Designing a minibinder against the chemotaxis protein CheW

The surface covered by this binder was a largely hydrophobic patch of strands and loops, with polar residues at its rim, on the purine-binding chemotaxis protein CheW from Bacillales. The structures and every effect on binding described here were computed, not measured.

Target sequence: MAEETADDYLKVIVFQLKEEEYAMEVDYIQSIERMQSVTRIPGVESYIIGVMNLRGIITPVIDLRKRFNIERFEYDEATRILVLNKDDNEIGFIVDGANDVMDIPVSEIEPTPEVVGGVAEEYLRGVVKLEDRLFTLLHLDKILNKSEEKKTGA

Starting binder sequence: MSEEEIEEIREMIEKLKEIYKKVKQGELTEEEREYAIEKYVLDVLKIFGIDFENVYDLSEEEFAQFLWALIFVLEQMLENQ

Predicted complex (target, then binder):
């Protein structure tokens, strides 16, 4: 009788914001795009860059560095737009790079015992330490549910 | 924005959400869609300076996402206030 302890795995895309590594479930990723023109929308938070026309679909675009209050930098050739889709709703997140897809053992996901940059706790799913790398695992899909009303502004 | 402008945006969001729900339920007629585009969607596009000439040609799924994107951006405008 061979009992294989199959750890549950989470397939994630790894991306960078500045010098830190982040990850999210690849299941929500519709596509990974290079930078393209974005129509600016006045009057929104600075991290809402605007909307882009992605193959005939209007998609809002968020700069994750600005959303998380991470030091600004110029976009470059490594810059990517992670296009998420959940329940047929699309949104794009600008990140500094996105080259790795890997399997994370669910048992290796630890609660976030430390503050991780400017990332709001509501988006934190956990942290994973593998070898010499630390990944902050996020629920970026939660921003797709942000249509719930807030009662007052700042 | 003034309180009047904020309330106008809230009302617009509510109307777009009603239309969006009907689209997702497969219950929006072509007459209702055309009315919604002319009454609400074109105004939002003007406010944002978005040039999107083929809004009448979108599939039902594309139109649903289009509405969702506009609602999302409008809600973010309210949070910025």
């Amino acid at each position: 009788m061979a009992e294989e302890t199959a750890d549950d795995y989470l397939k994630v895309i790894v991306f960078q914001l500045k010098e830190e590594e982040y990850a999210m479930e690849v299941d929500y990723i519709q596509s990974i795009e290079r930078m393209q023109s974005v129509t600016r929308i006045p009057g929104v938070e600075s991290y809402i860059i605007g909307v882009m026309n992605l193959r005939g679909i209007i998609t809002p675009v968020i700069d994750l560095r600005k959303r998380f209050n991470i030091e600004r930098f110029e976009y470059d050739e490594a810059t990517r737009i992670l296009v998420l889709n959940k329940d047929d709703n699309e949104i794009g997140f600008i990140v500094d790079g996105a080259n790795d897809v890997m399997d994370i053992p669910v048992s290796e996901i630890e609660p976030t015992p430390e503050v991780v940059g400017g990332v709001a706790e509501e988006y934190l799913r956990g942290v994973v330490k593998l070898e010499d790398r630390l990944f902050t695992l996020l629920h970026l899909d939660k921003i797709l549910n942000k249509s719930e009303e807030k009662k007052t502004g700042a | 924005m003034s309180e009047e402008e904020i309330e106008e945006i809230r009302e617009m969001i509510e109307k777009l959400k009603e239309i969006y729900k009907k689209v997702k339920q497969g219950e929006l007629t072509e007459e209702e869609r055309e009315y919604a585009i002319e009454k609400y969607v074109l105004d939002v596009l003007k406010i944002f300076g978005i040039d999107f000439e083929n809004v009448y040609d979108l599939s039902e799924e594309e139109f649903a996402q289009f509405l969702w994107a506009l609602i999302f951006v409008l809600e973010q405008m309210l949070e910025n206030q």

The 81-residue binder laid its third helix across the target's I57, I58, P60, I91, I48 and V44. Its second helix and the following loop covered the target's I41 and V51, and its first helix reached D88 and N89. Each design was made from the best one so far, the incumbent, and compared with it. All mutations were in the binder.

The first design carried Q65→F. The glutamine, in the third helix, had packed against the target's I57, N89 and E90 and hydrogen-bonded to the backbone of I58 and E90. Predicted affinity decreased sharply, and no reliable bound arrangement emerged. A phenyl ring cannot replace those hydrogen bonds, and it was probably too bulky as well.

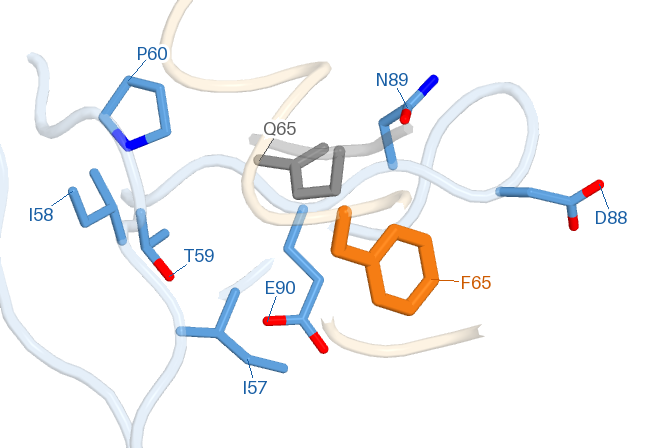
Q65→F near the target's I57, I58, N89 and E90, with the old side chain gray, the new one orange and target residues blue. Only one of the repeated predictions is pictured each time, with dashes for its possible hydrogen bonds; the description keeps to bonds found in a majority of the models.

The mutation K17→R changed a first-helix lysine that had no consistent contact with the target. Predicted binding was essentially unchanged. The arginine only grazed the target's S147 and K151, while binder F72 gained a contact with target I143. Exchanging similar charges at the periphery apparently mattered little, and the starting design remained the incumbent.

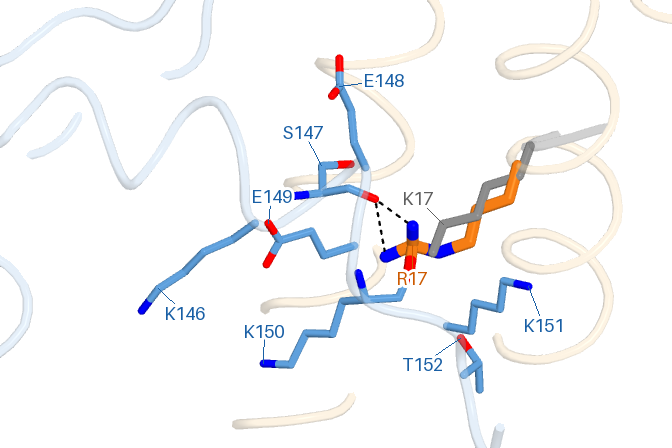
K17→R beside the target's segment from K146 to T152.

The next design combined W68→F and M77→I in the third helix. The tryptophan had rested on the target's P60, N89, I91 and L144, and the methionine on V44. Together they were predicted to be harmful. F68 reached only N89 and I91, whereas I77 kept V44 and added I41, a target residue that binder I50 no longer touched. The smaller ring was a plausible cause, but this design could not separate the mutations.

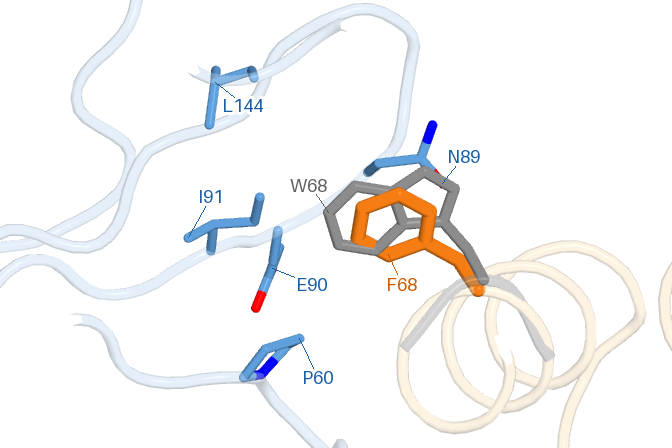
W68→F with the target's P60, N89, I91 and L144.

I47→Y, at a second-helix position with no steady target contact, was paired with Q65→I, which replaced the glutamine bonded to the target's I58 and E90 backbone. Predicted binding was reduced. The tyrosine made no lasting contact, and I65 packed on the target's I57, D88 and E90 without hydrogen bonds. Nearby packing shifted, with binder F72 losing target I48. Both nonpolar replacements at position 65 thus suggested a need for the amide, although the tyrosine may have contributed here.

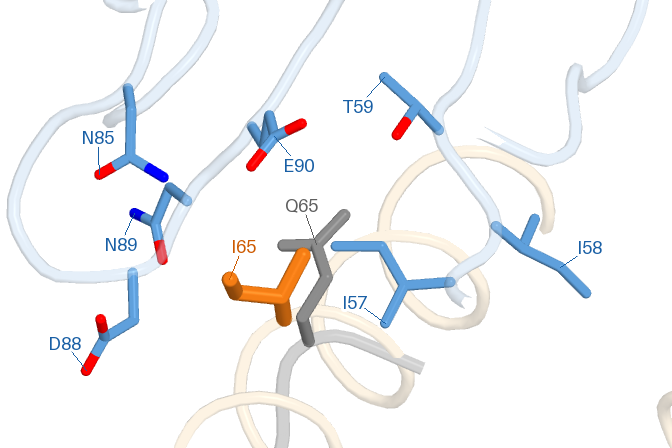
Q65→I among the target's I57, I58, D88 and E90.

In the loop after the second helix, I50→S and F52→R were introduced together. I50 had lain against the target's I41 and V51, and F52 against I58. The pair caused a large decrease in predicted affinity, leaving no dependable model of the complex. A small polar group and a charged one were presumably poor covers for these hydrocarbon side chains, though their separate effects were unknown.

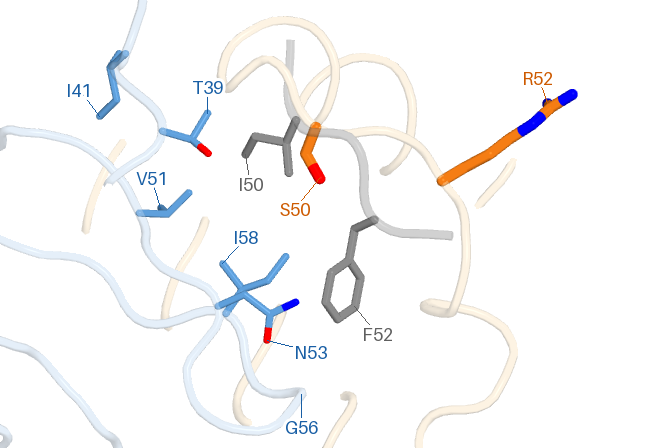
I50→S and F52→R facing the target's I41, V51 and I58.

Another design joined R10→E, a charge reversal in the first helix away from any steady contact, with F48→Q in the second helix, where the ring had packed on the target's I41. Predicted affinity decreased. E10 stayed clear of the target, and Q48 still touched I41. An amide is probably a weaker partner for isoleucine than a ring is, but the charge reversal could also have been responsible.

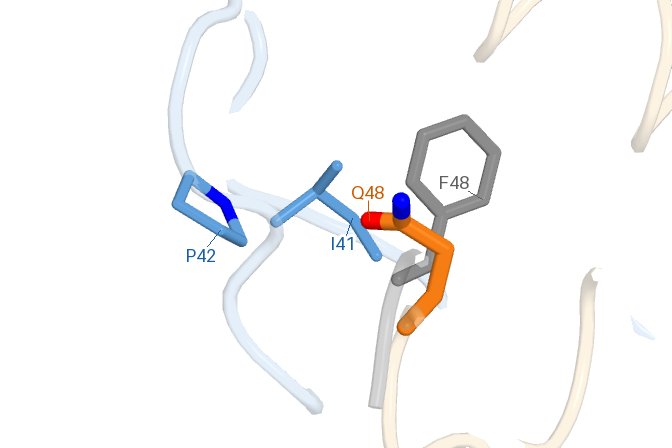
F48→Q beside the target's I41 and P42.

A69→K placed a long, charged side chain in the third helix where a methyl group had met the target's I58 and P60. It was predicted to be very harmful, and the binder could not be placed with confidence. The helix probably lay too close to the target here to accommodate lysine or keep its charge in water.

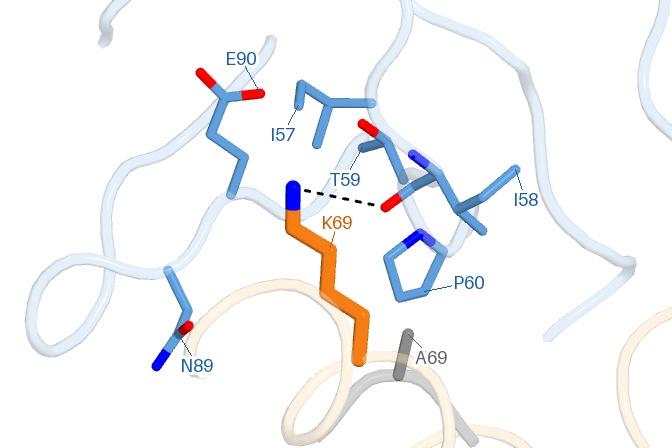
A69→K opposite the target's I58, T59 and P60.

W68→F was then made alone, replacing the indole that spanned the target's P60, N89, I91 and L144. Predicted binding was reduced. The phenylalanine gave up P60 and L144, and binder Q65 lost its packing on target N89. This mutation was therefore enough to impose a penalty without M77→I, most likely because the smaller ring covered less hydrophobic surface.

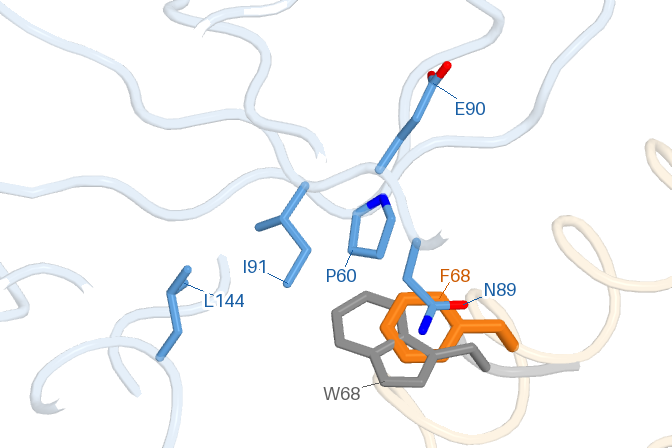
W68→F among the target's P60, N89, E90, I91 and L144.

With F48→G, the binder's ring on target I41 was removed entirely. The change was predicted to be harmful. Glycine merely brushed the target's R40 and I41, and binder N80 stopped packing on target E45. Lost hydrophobic contact was the simplest explanation, although glycine also tends to destabilize helices.

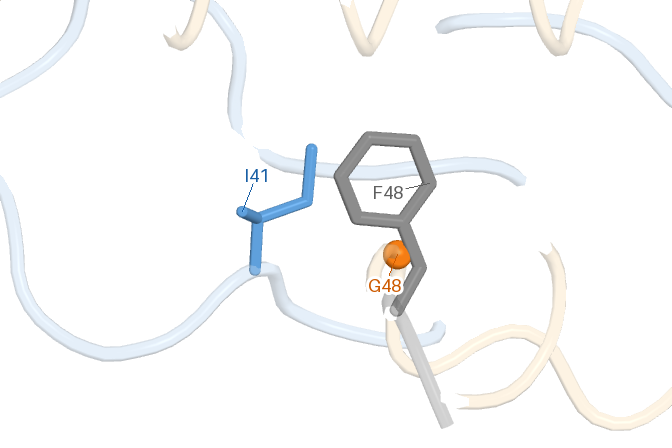
F48→G next to the target's I41.

The following design contained A69→S and N80→E. The alanine had sat on the target's I58 and P60, while the asparagine, near the end of the third helix, had packed on V44 and E45 and hydrogen-bonded to the G43 backbone. Predicted affinity decreased. S69 kept its packing and bonded to the I58 backbone, but binder Q65 lost its own bond there. E80 retained only a faint contact with target E45. Competition for the backbone and repulsion between glutamates were both possible causes.

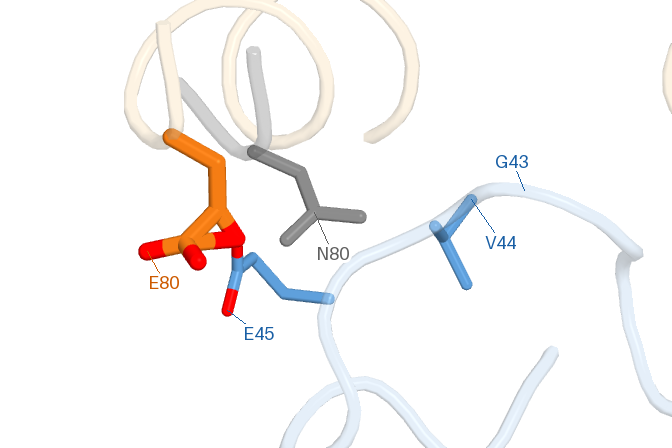
N80→E at the target's G43, V44 and E45.

Y20→R replaced a first-helix tyrosine that had hydrogen-bonded to the target's N89. Predicted binding was improved, and this design became the incumbent. Arginine preserved the hydrogen bond, binder E79 gained packing on target K146, and binder Q65 lost packing on N89. A positive charge may have suited a rim containing the target's D87, D88 and E90, although no new salt bridge appeared to support that idea.

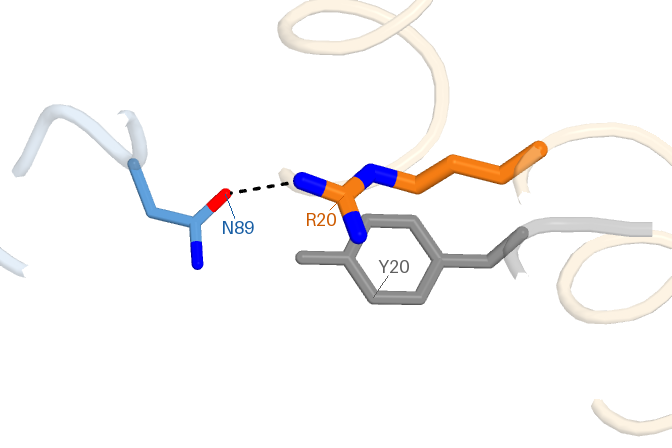
Y20→R beside the target's N89.

On this background, F48→L was combined with E61→R. The phenylalanine had covered the target's I41, and the third-helix glutamate had made no steady contact. Predicted affinity increased, so both mutations passed into the new incumbent. Leucine still packed on I41, R61 lightly touched the target's I57 and E90, and binder F52 lost a contact with target N53. Unlike glutamine or glycine, leucine kept a sizable nonpolar group at position 48, while arginine may have complemented the acidic E90. Neither mutation could be credited alone.

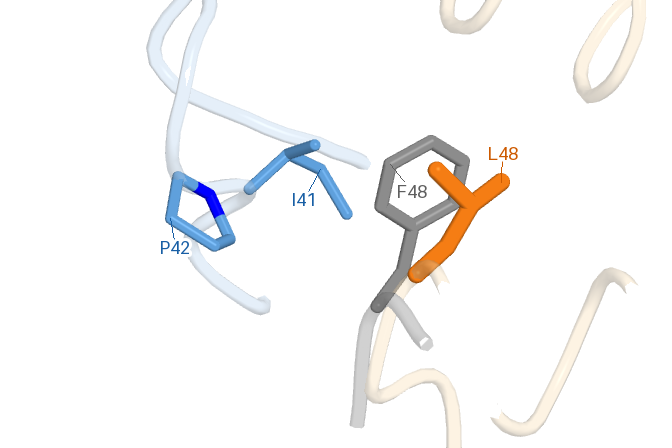
F48→L beside the target's I41 and P42.

W68→F was next made in this incumbent, where the tryptophan packed on the target's P60, N89 and I91. Predicted binding was greatly reduced. The phenylalanine lost I91, and farther along the helix binder Q76 parted from target V44 and binder E79 from target K146, although binder F72 gained target I62. The large indole may have helped to seat the whole helix.

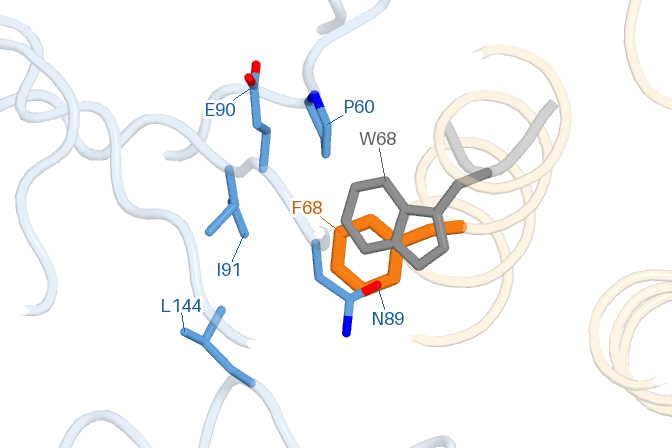
W68→F near the target's P60, N89 and I91.

M77→N exchanged the methionine lying on the target's V44 for a short amide. Predicted affinity decreased steeply. The asparagine formed a hydrogen bond to the target's G43 backbone but no longer packed on V44. Binder Q76 also lost V44, binder A69 lost target I58, and binder E79 lost its backbone bond to target K146. The new polar contact apparently could not repay the loss of hydrophobic cover, which isoleucine at this position had retained.

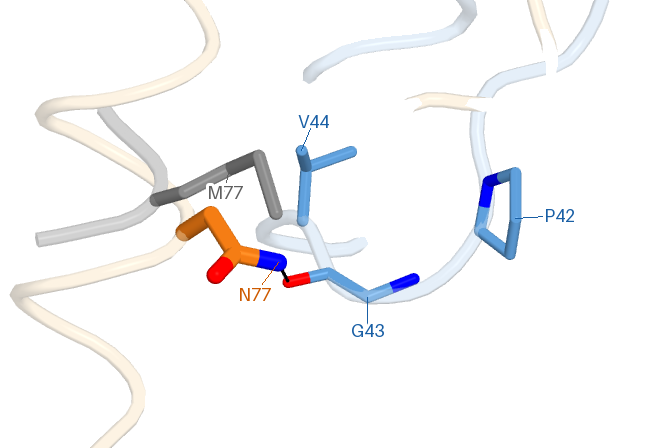
M77→N at the target's P42, G43 and V44.

R61→H was then paired with A69→K. The arginine had only skimmed the target's I57 and E90, whereas the alanine had packed on I58 and P60. The combination was predicted to be severely harmful and gave no trustworthy bound structure. Lysine alone had done the same in the starting design, so crowding at position 69 was the likely cause, and the effect of histidine remained unknown.

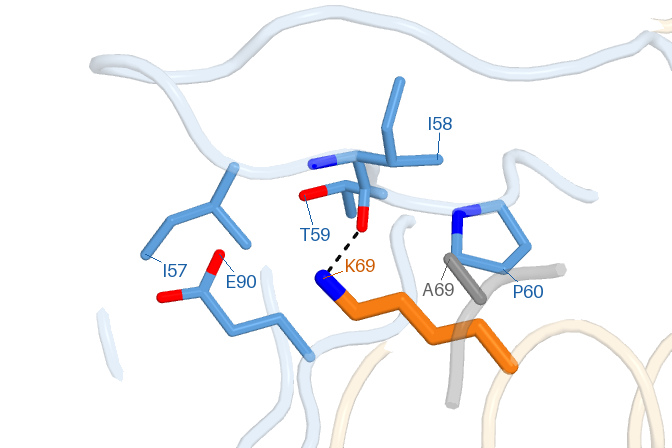
A69→K facing the target's I57, I58 and P60.

Q76→G removed a third-helix side chain that had packed on the target's V44 and I48. The mutation was predicted to be helpful, and the design became the incumbent. G76 formed a backbone-to-backbone hydrogen bond with target E45, and binder F72 gained target I62. Binder E79 lost its backbone bond to target K146 and packed against E45 despite their like charges. Removing the side chain may have let the helix approach this target loop more closely, outweighing the usual cost of a helical glycine.

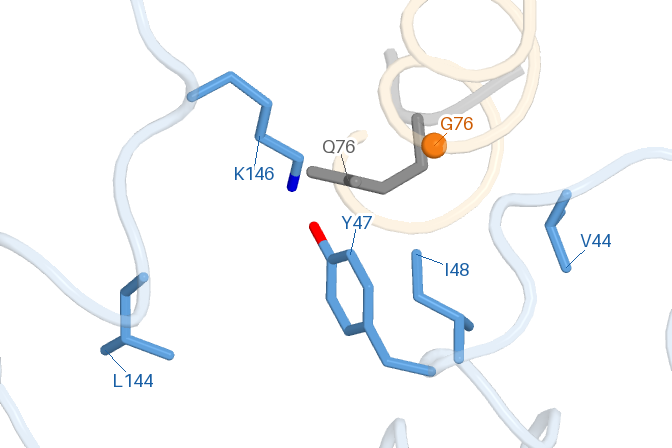
Q76→G near the target's V44, Y47, I48, L144 and K146.

This design was the best overall. It carried Y20→R, F48→L, E61→R and Q76→G, had a confidently modelled interface, and was predicted to bind far better than the starting design.

Final binder sequence: MSEEEIEEIREMIEKLKEIRKKVKQGELTEEEREYAIEKYVLDVLKILGIDFENVYDLSEREFAQFLWALIFVLEGMLENQ

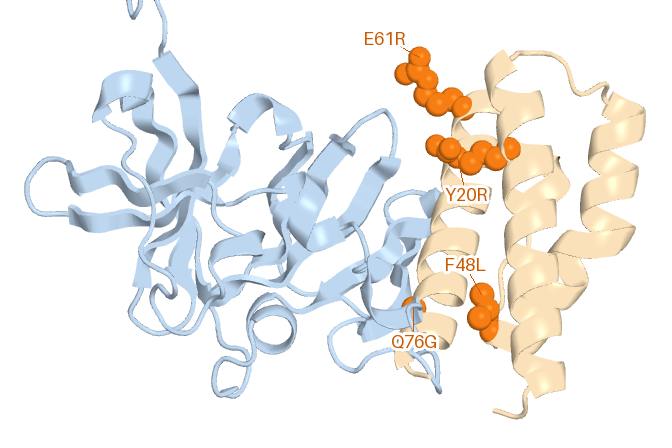
The final complex, with the target pale blue, the binder pale orange and the side chains that differ from the start as orange spheres.

The predictions favored a binder whose third helix fitted the hydrophobic patch closely: glutamine at 65 to bond to the target's I58 and E90 backbone, tryptophan at 68 over P60 and I91, a small alanine at 69, and a nonpolar side chain such as methionine at 77 on V44. Binder F66, F72 and V73 completed this face but were never varied. Alongside it, the favored designs kept hydrophobic residues at 48, 50 and 52 over the target's I41, V51 and I58. At the edges, the predictions favored arginine at 20 and glycine at 76, with more tentative support for arginine at 61 and asparagine at 80. They argued against nonpolar replacements at 65, a smaller ring at 68, lysine at 69, and trading hydrophobic cover for polar groups, even where a new hydrogen bond formed.